Student: The target is a glycosyltransferase from Eubacteriales, possibly just one domain: MRSLDMKYSVLMPVYRKENPSYFYRAALSMMKQSVPPDEFVLVCDGPLTEELDAVIRELEETWFEQVKVVRLPENRGI

The starting antibody Fv is: VH: EVQLQESGPGLVQPSQSLSITCTVSGFSLNYKGVHWVRQSPGKGLEWLGVIFLVDVTDYNAAFISRLSISKDNSKSQVFFKMNSLQTNDTAIYFCVRKDYKIRAFEYWGQGTLVTVSA VL: DVLMTQTPLSLPVSLGDQASISCRSSQTLLSSKGNNRLEWYLQKPGQSPKLLIYKASNRFSGVPDRFSGSGSGTDFTLKISRVEAADLGVYYCFQSYYAQLTFGGGTKLEIK

Computed backbone of the complex, before any changes:
């Protein structure tokens, strides 16, 4: 396996019932893998709680280049 | 205005534990993580770890076995604890916050010198 | 983990000289979006480190234009066109792309 040339994206859905701490730990563990994703897309499926929005803002601040936040206006069950 | 200030013991004996308190103002620990960095004669600047807003921590792998970071949001304080100090842990210890727009360490405490000596 | 190698370790200069400091990373710092997550910090004696450059080439607010950063991927350079006494201290490069955040070993800019 050639780890240095592997590029991949991760898509992670988020909706208002997500546990903020478990979500953040899962996201951080993906970024700490030996071959981290080149792109980490967080899809916010409808409006989130204030706490989840704060967690996503801090995650984006820490991993700006890999993290991309996509916000959907209504929960669609993605 | 964002400010961070470290308060530590100054002198520590080998094998003992180090505890440093970072007191912050001008922002809330409910919304921003705080990083720790030290400067030593042997290695210059080293990133040590971070505590995020949901009490999630991440540590420099070289320090993970002896480092613990915690906080009290209501007191605006972050606590740094490192066990099993040796003389090469002599350093100035800083608490640091990133700026959200530029994603870089803009806000540094003044630092606290910790000397590890027998 | 990403190793950050700075050269030289010590850079003696006369005031008014041009100074050039090299930083090399063991892994690319260039994102798929075209940004290099490389920063430069200056620590003057008795002071906390101060941000000079972010994204490899962007001067932080209040940093004089005699400071310039360049490079991409794994090789980066900080240049000071005319060294002043206020520029003396230790310069550090820093990568903020990978989760294990790492500094270079530092370059001491000092008077001959």
């Amino acid at each position: 396996m050639r780890s240095l040339d592997m590029k991949y994206s991760v898509l992670m859905p988020v909706y208002r019932k997500e546990n903020p701490s478990y979500f953040y730990r899962a996201a951080l563990s993906m970024m700490k893998q030996s071959v981290p994703p080149d792109e980490f897309v967080l899809v916010c499926d409808g409006p989130l709680t204030e706490e989840l929005d704060a967690v996503i803002r801090e995650l984006e601040e820490t991993w700006f280049e890999q993290v991309k936040v996509v916000r959907l206006p209504e929960n669609r069950g993605i | 205005e964002v400010q961070l200030q470290e308060s530590g013991p100054g002198l520590v004996q080998p094998s003992q534990s180090l505890s440093i308190t970072c007191t912050v103002s001008g922002f809330s620990l409910n919304y921003k993580g705080v990083h720790w960095v030290r400067q030593s004669p042997g290695k210059g600047l080293e990133w040590l770890g971070v505590i995020f807003l949901v009490d999630v921590t991440d540590y420099n792998a070289a320090f993970i076995s002896r480092l613990s970071i915690s906080k009290d949001n209501s007191k605006s304080q972050v606590f740094f604890k490192m066990n099993s100090l040796q003389t090469n842990d002599t350093a100035i210890y800083f608490c640091v916050r990133k700026d959200y727009k530029i994603r870089a360490f803009e806000y540094w405490g003044q630092g606290t010198l910790v000397t590890v000596s027998a | 983990d990403v190793l950050m190698t700075q050269t030289p370790l010590s850079l003696p200069v006369s005031l008014g000289d041009q100074a050039s400091i090299s930083c090399r990373s063991s892994q690319t710092l260039l994102s798929s979006k075209g940004n290099n997550r490389l920063e430069w910090y200056l620590q003057k004696p008795g002071q906390s480190p101060k941000l000079l450059i972010y994204k490899a080439s962007n001067r932080f607010s209040g940093v004089p234009d005699r400071f310039s950063g360049s490079g991409s991927g794994t090789d980066f350079t900080l240049k000071i066109s005319r060294v002043e006494a206020a520029d003396l201290g230790v310069y550090y490069c820093f990568q903020s792309y990978y989760a294990q955040l790492t500094f270079g070993g530092g370059t001491k800019l000092e008077i001959k």

Tutor: Every structure and binding effect discussed here is computed, not measured.

Student: Numbering each chain sequentially, with H: for heavy, L: for light and no prefix for the target, what do you predict for H:N30T/H:K98P?

Tutor: Probably weaker engagement. Position H:30 makes no steady contact either way. Proline loses H:K98's faint touch on T62, and H:R103 leaves E61, perhaps because proline constrains CDR-H3.

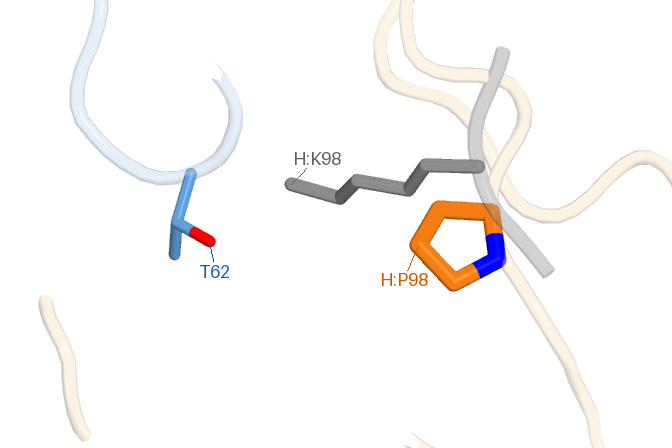
H:K98P beside target T62, with the old side chain gray, the new one orange and target residues blue. These views use one predicted model apiece and draw its polar contacts as dashes; the text counts only contacts that most of the models share.

Student: Does H:L53I/H:R103K help or hurt?

Tutor: It is predicted to help, and becomes the working design. In CDR-H2, isoleucine keeps leucine's packing against helical A54, V55 and E58, adding a backbone hydrogen bond to E58. H:K103 reaches F64 as well as E61. Either conservative mutation could be refining the fit.

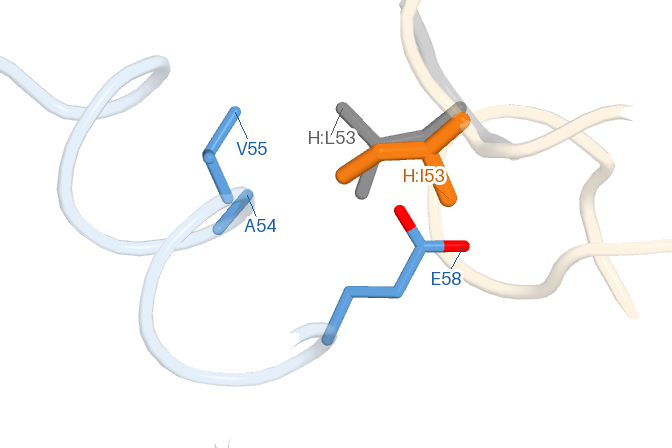
H:L53I with target A54, V55 and E58.

Student: Is this binder improved by H:K32L/H:V54L?

Tutor: It appears not; predicted binding worsens greatly. H:K32's salt bridge to E61 disappears, as does L:R37's to E65. H:V54 rests against P20, S21 and Y24, whereas leucine keeps only P20, suggesting that the longer side chain fits poorly.

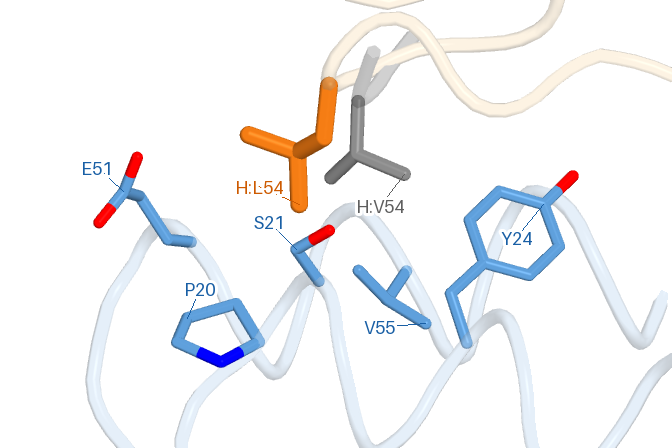
H:V54L with target P20, S21, Y24, E51 and V55.

Student: Is H:K103N/L:A99K harmful or helpful?

Tutor: Very harmful, apparently: no reliable complex is predicted. Asparagine may be too short to replace H:K103 against E61 and F64. In CDR-L3, L:A99 lies against K32 and W63, where lysine could bring crowding and charge repulsion.

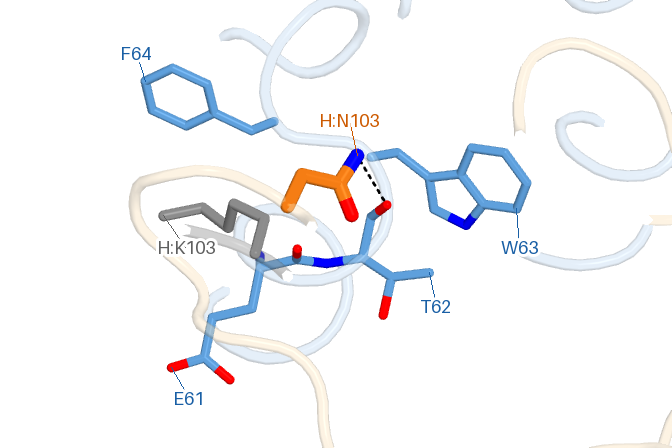
H:K103N with target E61, T62, W63 and F64.

Student: What should H:V56S/H:D58W do to engagement?

Tutor: Probably weaken it drastically, with no dependable binding arrangement left. H:V56 packs against Y24 and R25, while H:D58 touches L28 and forms a salt bridge with target K32. Serine offers less nonpolar surface, and bulky tryptophan cannot supply that charge pair.

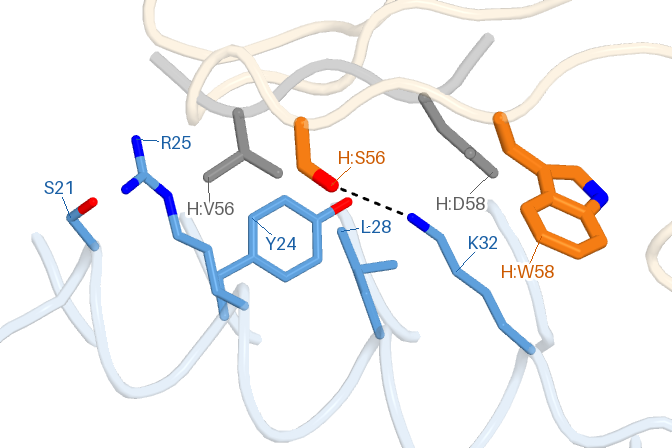
H:V56S/H:D58W with target S21, Y24, R25, L28 and K32.

Student: Does H:I53Q/H:V54I help or hurt?

Tutor: It hurts badly in the prediction. Glutamine hydrogen-bonds to A54's backbone but loses V55, and both H:53 and H:G33 lose their backbone bonds to E58. H:I54 keeps only Y24. Like leucine, it contacts fewer residues than valine despite being larger.

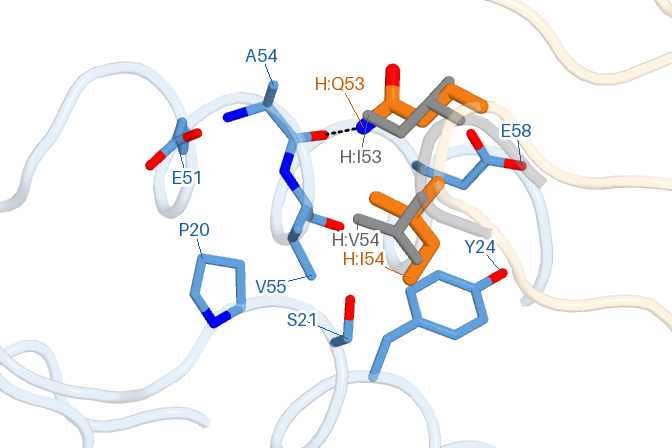
H:I53Q/H:V54I with target P20, S21, Y24, E51, A54, V55 and E58.

Student: Is the binder improved by L:N35R/L:Y97R?

Tutor: It appears not; modelled binding worsens. L:R35 trades a hydrogen bond to E65 for a salt bridge. L:Y97's packing against loop residues E65 and Q66, and its backbone bond to Q66, give way to glancing contacts with W63 and Q66. The new charge pair seemingly cannot compensate.

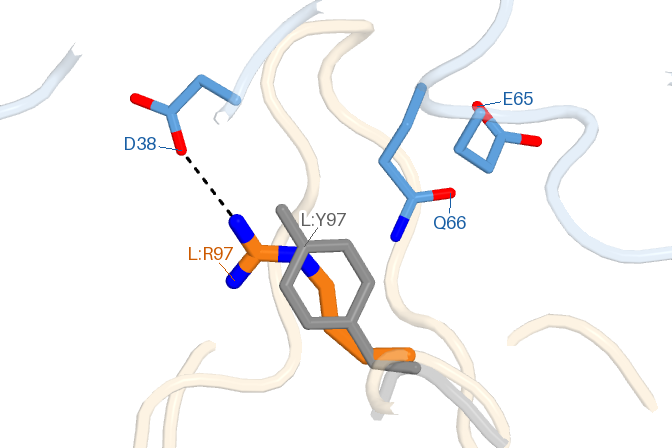
L:Y97R with target D38, E65 and Q66.

Student: Is H:K101G/L:R37M harmful or helpful?

Tutor: Helpful, the prediction suggests, so both mutations join the working design. H:K101 has no steady contact, but glycine makes a backbone-to-backbone hydrogen bond with E61. Methionine still packs against E65, without arginine's salt bridge. H:K32's bridge to E61 also goes, yet H:H35, H:F52 and H:K98 now meet W63. Closer packing plausibly outweighs the lost charge pairs.

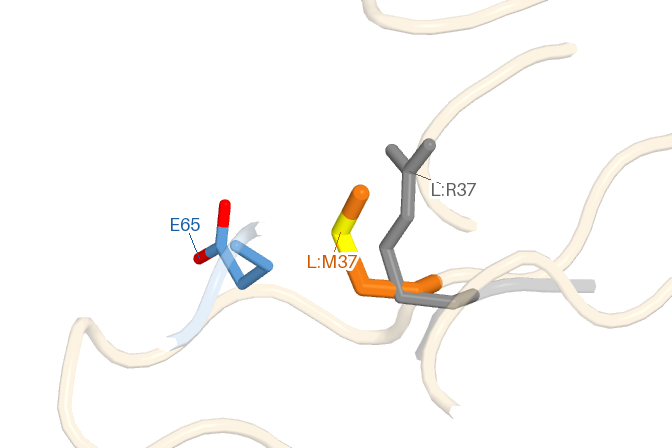
L:R37M with target E65.

Student: What do you expect from H:V54A/H:G101N?

Tutor: Probably weaker engagement. Alanine gains a backbone bond to S21 but gives up packing against P20, S21 and Y24. Asparagine loses glycine's bond to E61, while H:K98 leaves W63 and H:K103 leaves T62. Both mutations may contribute.

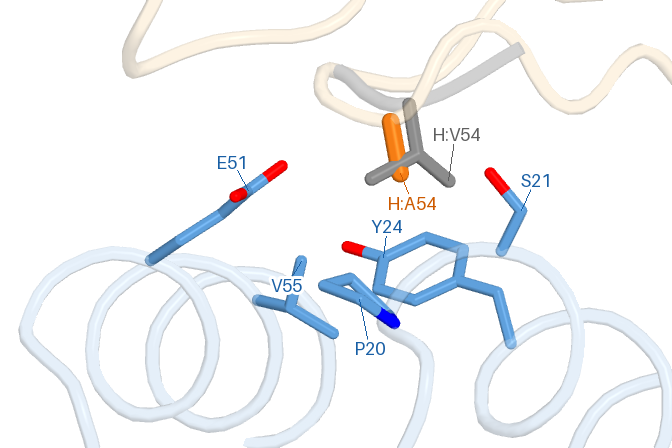
H:V54A with target P20, S21, Y24, E51 and V55.

Student: Does H:K98H/L:S31N help or hurt?

Tutor: It hurts severely, leaving no convincing predicted complex. H:K98 packs against T62 and W63, and L:S31 in CDR-L1 hydrogen-bonds to E65. A rigid ring at one site or a larger amide at the other may not fit.

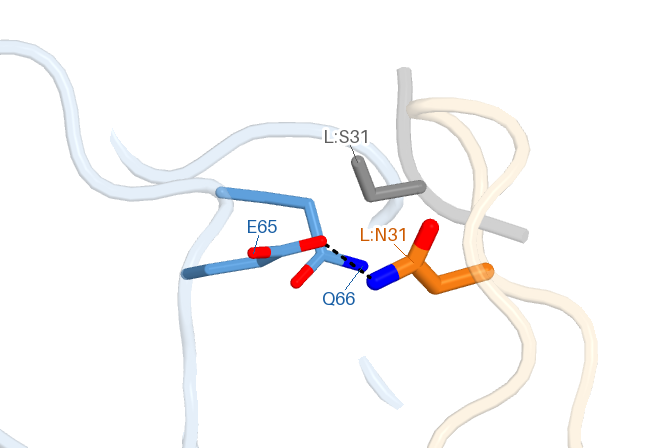
L:S31N with target E65 and Q66.

Student: Is the binder improved by H:G33D/L:M37S?

Tutor: It appears not; predicted binding is much worse. In CDR-H1, aspartate bonds to T62 but loses glycine's backbone bond to E58 and puts negative charge beside that glutamate, inviting repulsion. Serine only grazes E65, where methionine packs. H:G101's bond and some W63 packing also vanish.

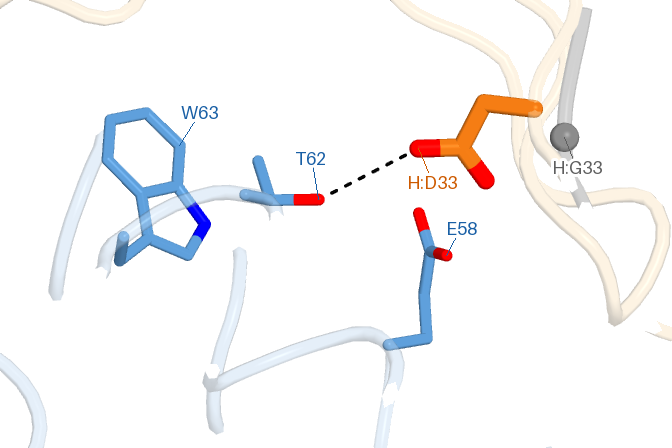
H:G33D with target E58, T62 and W63.

Student: Is H:F52N/H:G101R harmful or helpful?

Tutor: Neither, apparently; predicted binding is about the same, and the working design stays. Asparagine keeps Y24 and hydrogen-bonds to E58 but loses phenylalanine's L28 and W63 contacts. Arginine forfeits the backbone bond to E61. However, H:K32 regains its E61 salt bridge and H:V54 reaches E51 and V55, perhaps balancing the losses.

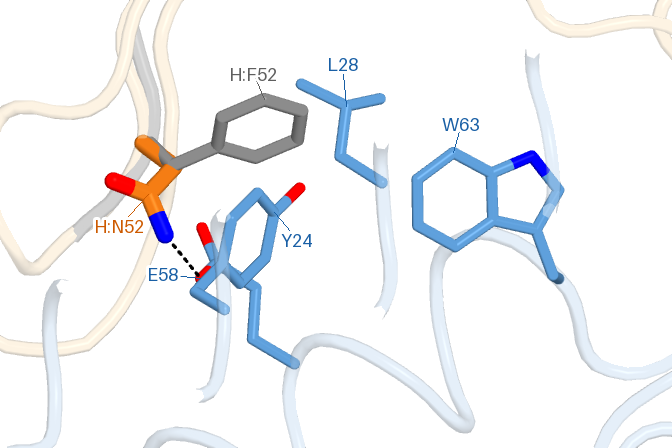
H:F52N with target Y24, L28, E58 and W63.

Student: Predict the consequence of H:K32N/H:V56E.

Tutor: Probably little change in engagement, so neither is kept. Lysine and asparagine alike merely brush E58. H:E56 loses valine's contact with Y24 but forms a salt bridge with R25, seemingly an even exchange.

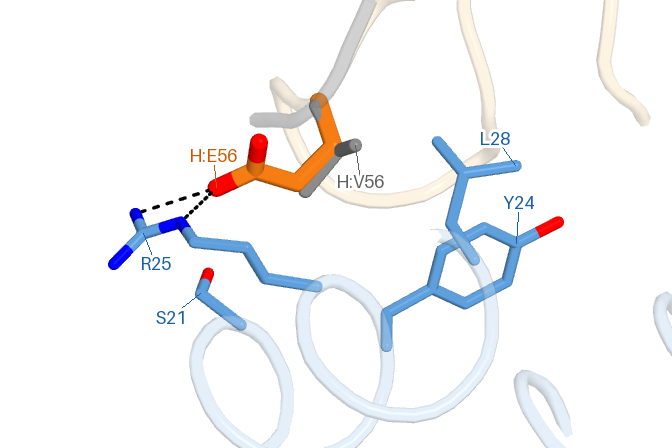
H:V56E with target S21, Y24, R25 and L28.

Student: Does H:Y100H/H:K103N help or hurt?

Tutor: It is expected to hurt. Histidine replaces tyrosine's packing against E61 with a hydrogen bond. Asparagine bonds to the backbone of E61 and T62 but loses lysine's packing there and its E65 salt bridge. H:G101's bond goes too. Shorter polar groups seem poor substitutes here.

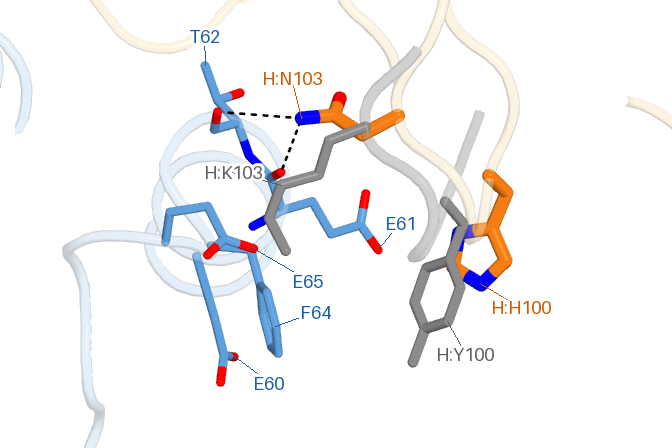
H:Y100H/H:K103N with target E60, E61, T62, F64 and E65.

Student: Is the binder improved by H:F52P/H:Y100L?

Tutor: It appears not; computed binding worsens, and the binder shifts on the target. Proline keeps Y24 but loses L28 and W63, while leucine hardly reaches E61. H:G33's bond to E58 breaks. Unlike asparagine at H:52, proline offers no side-chain hydrogen bond in return, which may matter.

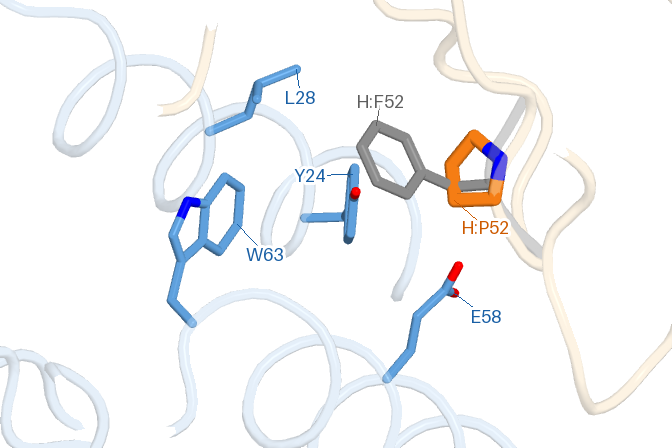
H:F52P with target Y24, L28, E58 and W63.

Student: Is H:K32L/H:I102R harmful or helpful?

Tutor: Helpful, according to the prediction, and this becomes the working design. Leucine skims E58 and T62, position H:102 makes no steady contact either way, and H:K103 regains F64. These small changes do not clearly explain the gain. Unlike in the earlier H:K32L variant, though, the lysine has no salt bridge to lose.

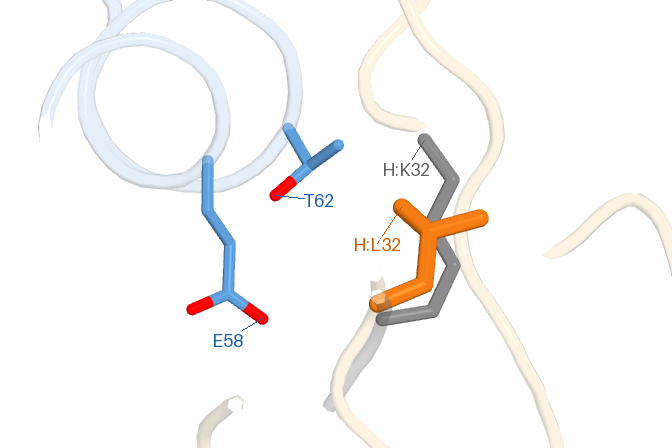
H:K32L with target E58 and T62.

Student: What do you predict for H:I53M/H:Y100H?

Tutor: Probably weaker engagement. Methionine preserves isoleucine's contacts, but histidine keeps only T62 of tyrosine's R57, E61 and T62. H:K103 gains W63 as H:V50 loses it. The smaller ring is the likelier cause, although no variant isolates it.

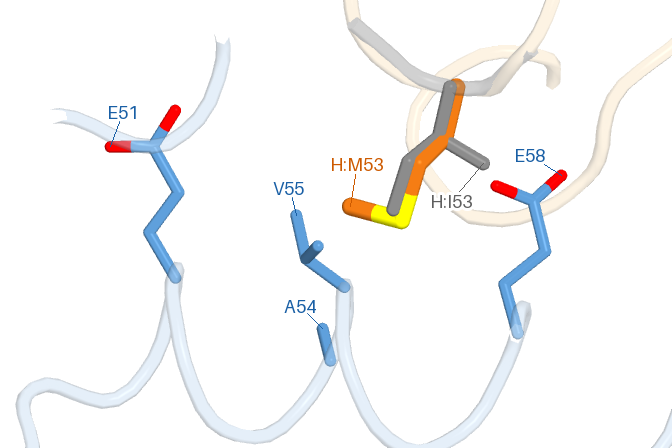
H:I53M with target E51, A54, V55 and E58.

Student: Which design is best overall?

Tutor: The one carrying H:K32L/H:L53I/H:K101G/H:I102R/H:R103K/L:R37M, predicted to bind far better than the start, with a confidently modelled interface: VH: EVQLQESGPGLVQPSQSLSITCTVSGFSLNYLGVHWVRQSPGKGLEWLGVIFIVDVTDYNAAFISRLSISKDNSKSQVFFKMNSLQTNDTAIYFCVRKDYGRKAFEYWGQGTLVTVSA VL: DVLMTQTPLSLPVSLGDQASISCRSSQTLLSSKGNNMLEWYLQKPGQSPKLLIYKASNRFSGVPDRFSGSGSGTDFTLKISRVEAADLGVYYCFQSYYAQLTFGGGTKLEIK

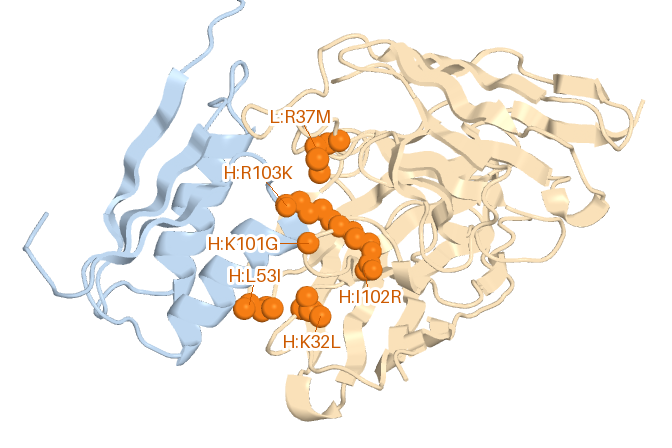
The whole final complex, with the target pale blue, the binder pale orange and side chains differing from the start as orange spheres.

Student: What does this target want from a binder?

Tutor: The predictions favor close packing and backbone hydrogen bonds along the helix from A54 to W63. That means glycine at H:33, isoleucine at H:53, tyrosine at H:100, and H:H35, H:V50, H:F52 and H:K98 around W63. Glycine at H:101 bonds to E61, though its loss and that of H:F52 can apparently be offset.

On the neighboring helix, they favor valine at H:54 against S21 and Y24, valine or glutamate at H:56 beside R25, and aspartate at H:58 facing K32. At the loop, E65 suits lysine at H:103, small hydrogen-bonding residues at L:31 and L:35, and methionine at L:37, with tyrosine at L:97 covering E65 and Q66.

Because the mutations come in pairs, these preferences are inferences. The predictions argue against acid at H:33, resizing H:54, shortening H:103 to asparagine, and giving up the tyrosines at H:100 or L:97, even for a new hydrogen bond or salt bridge.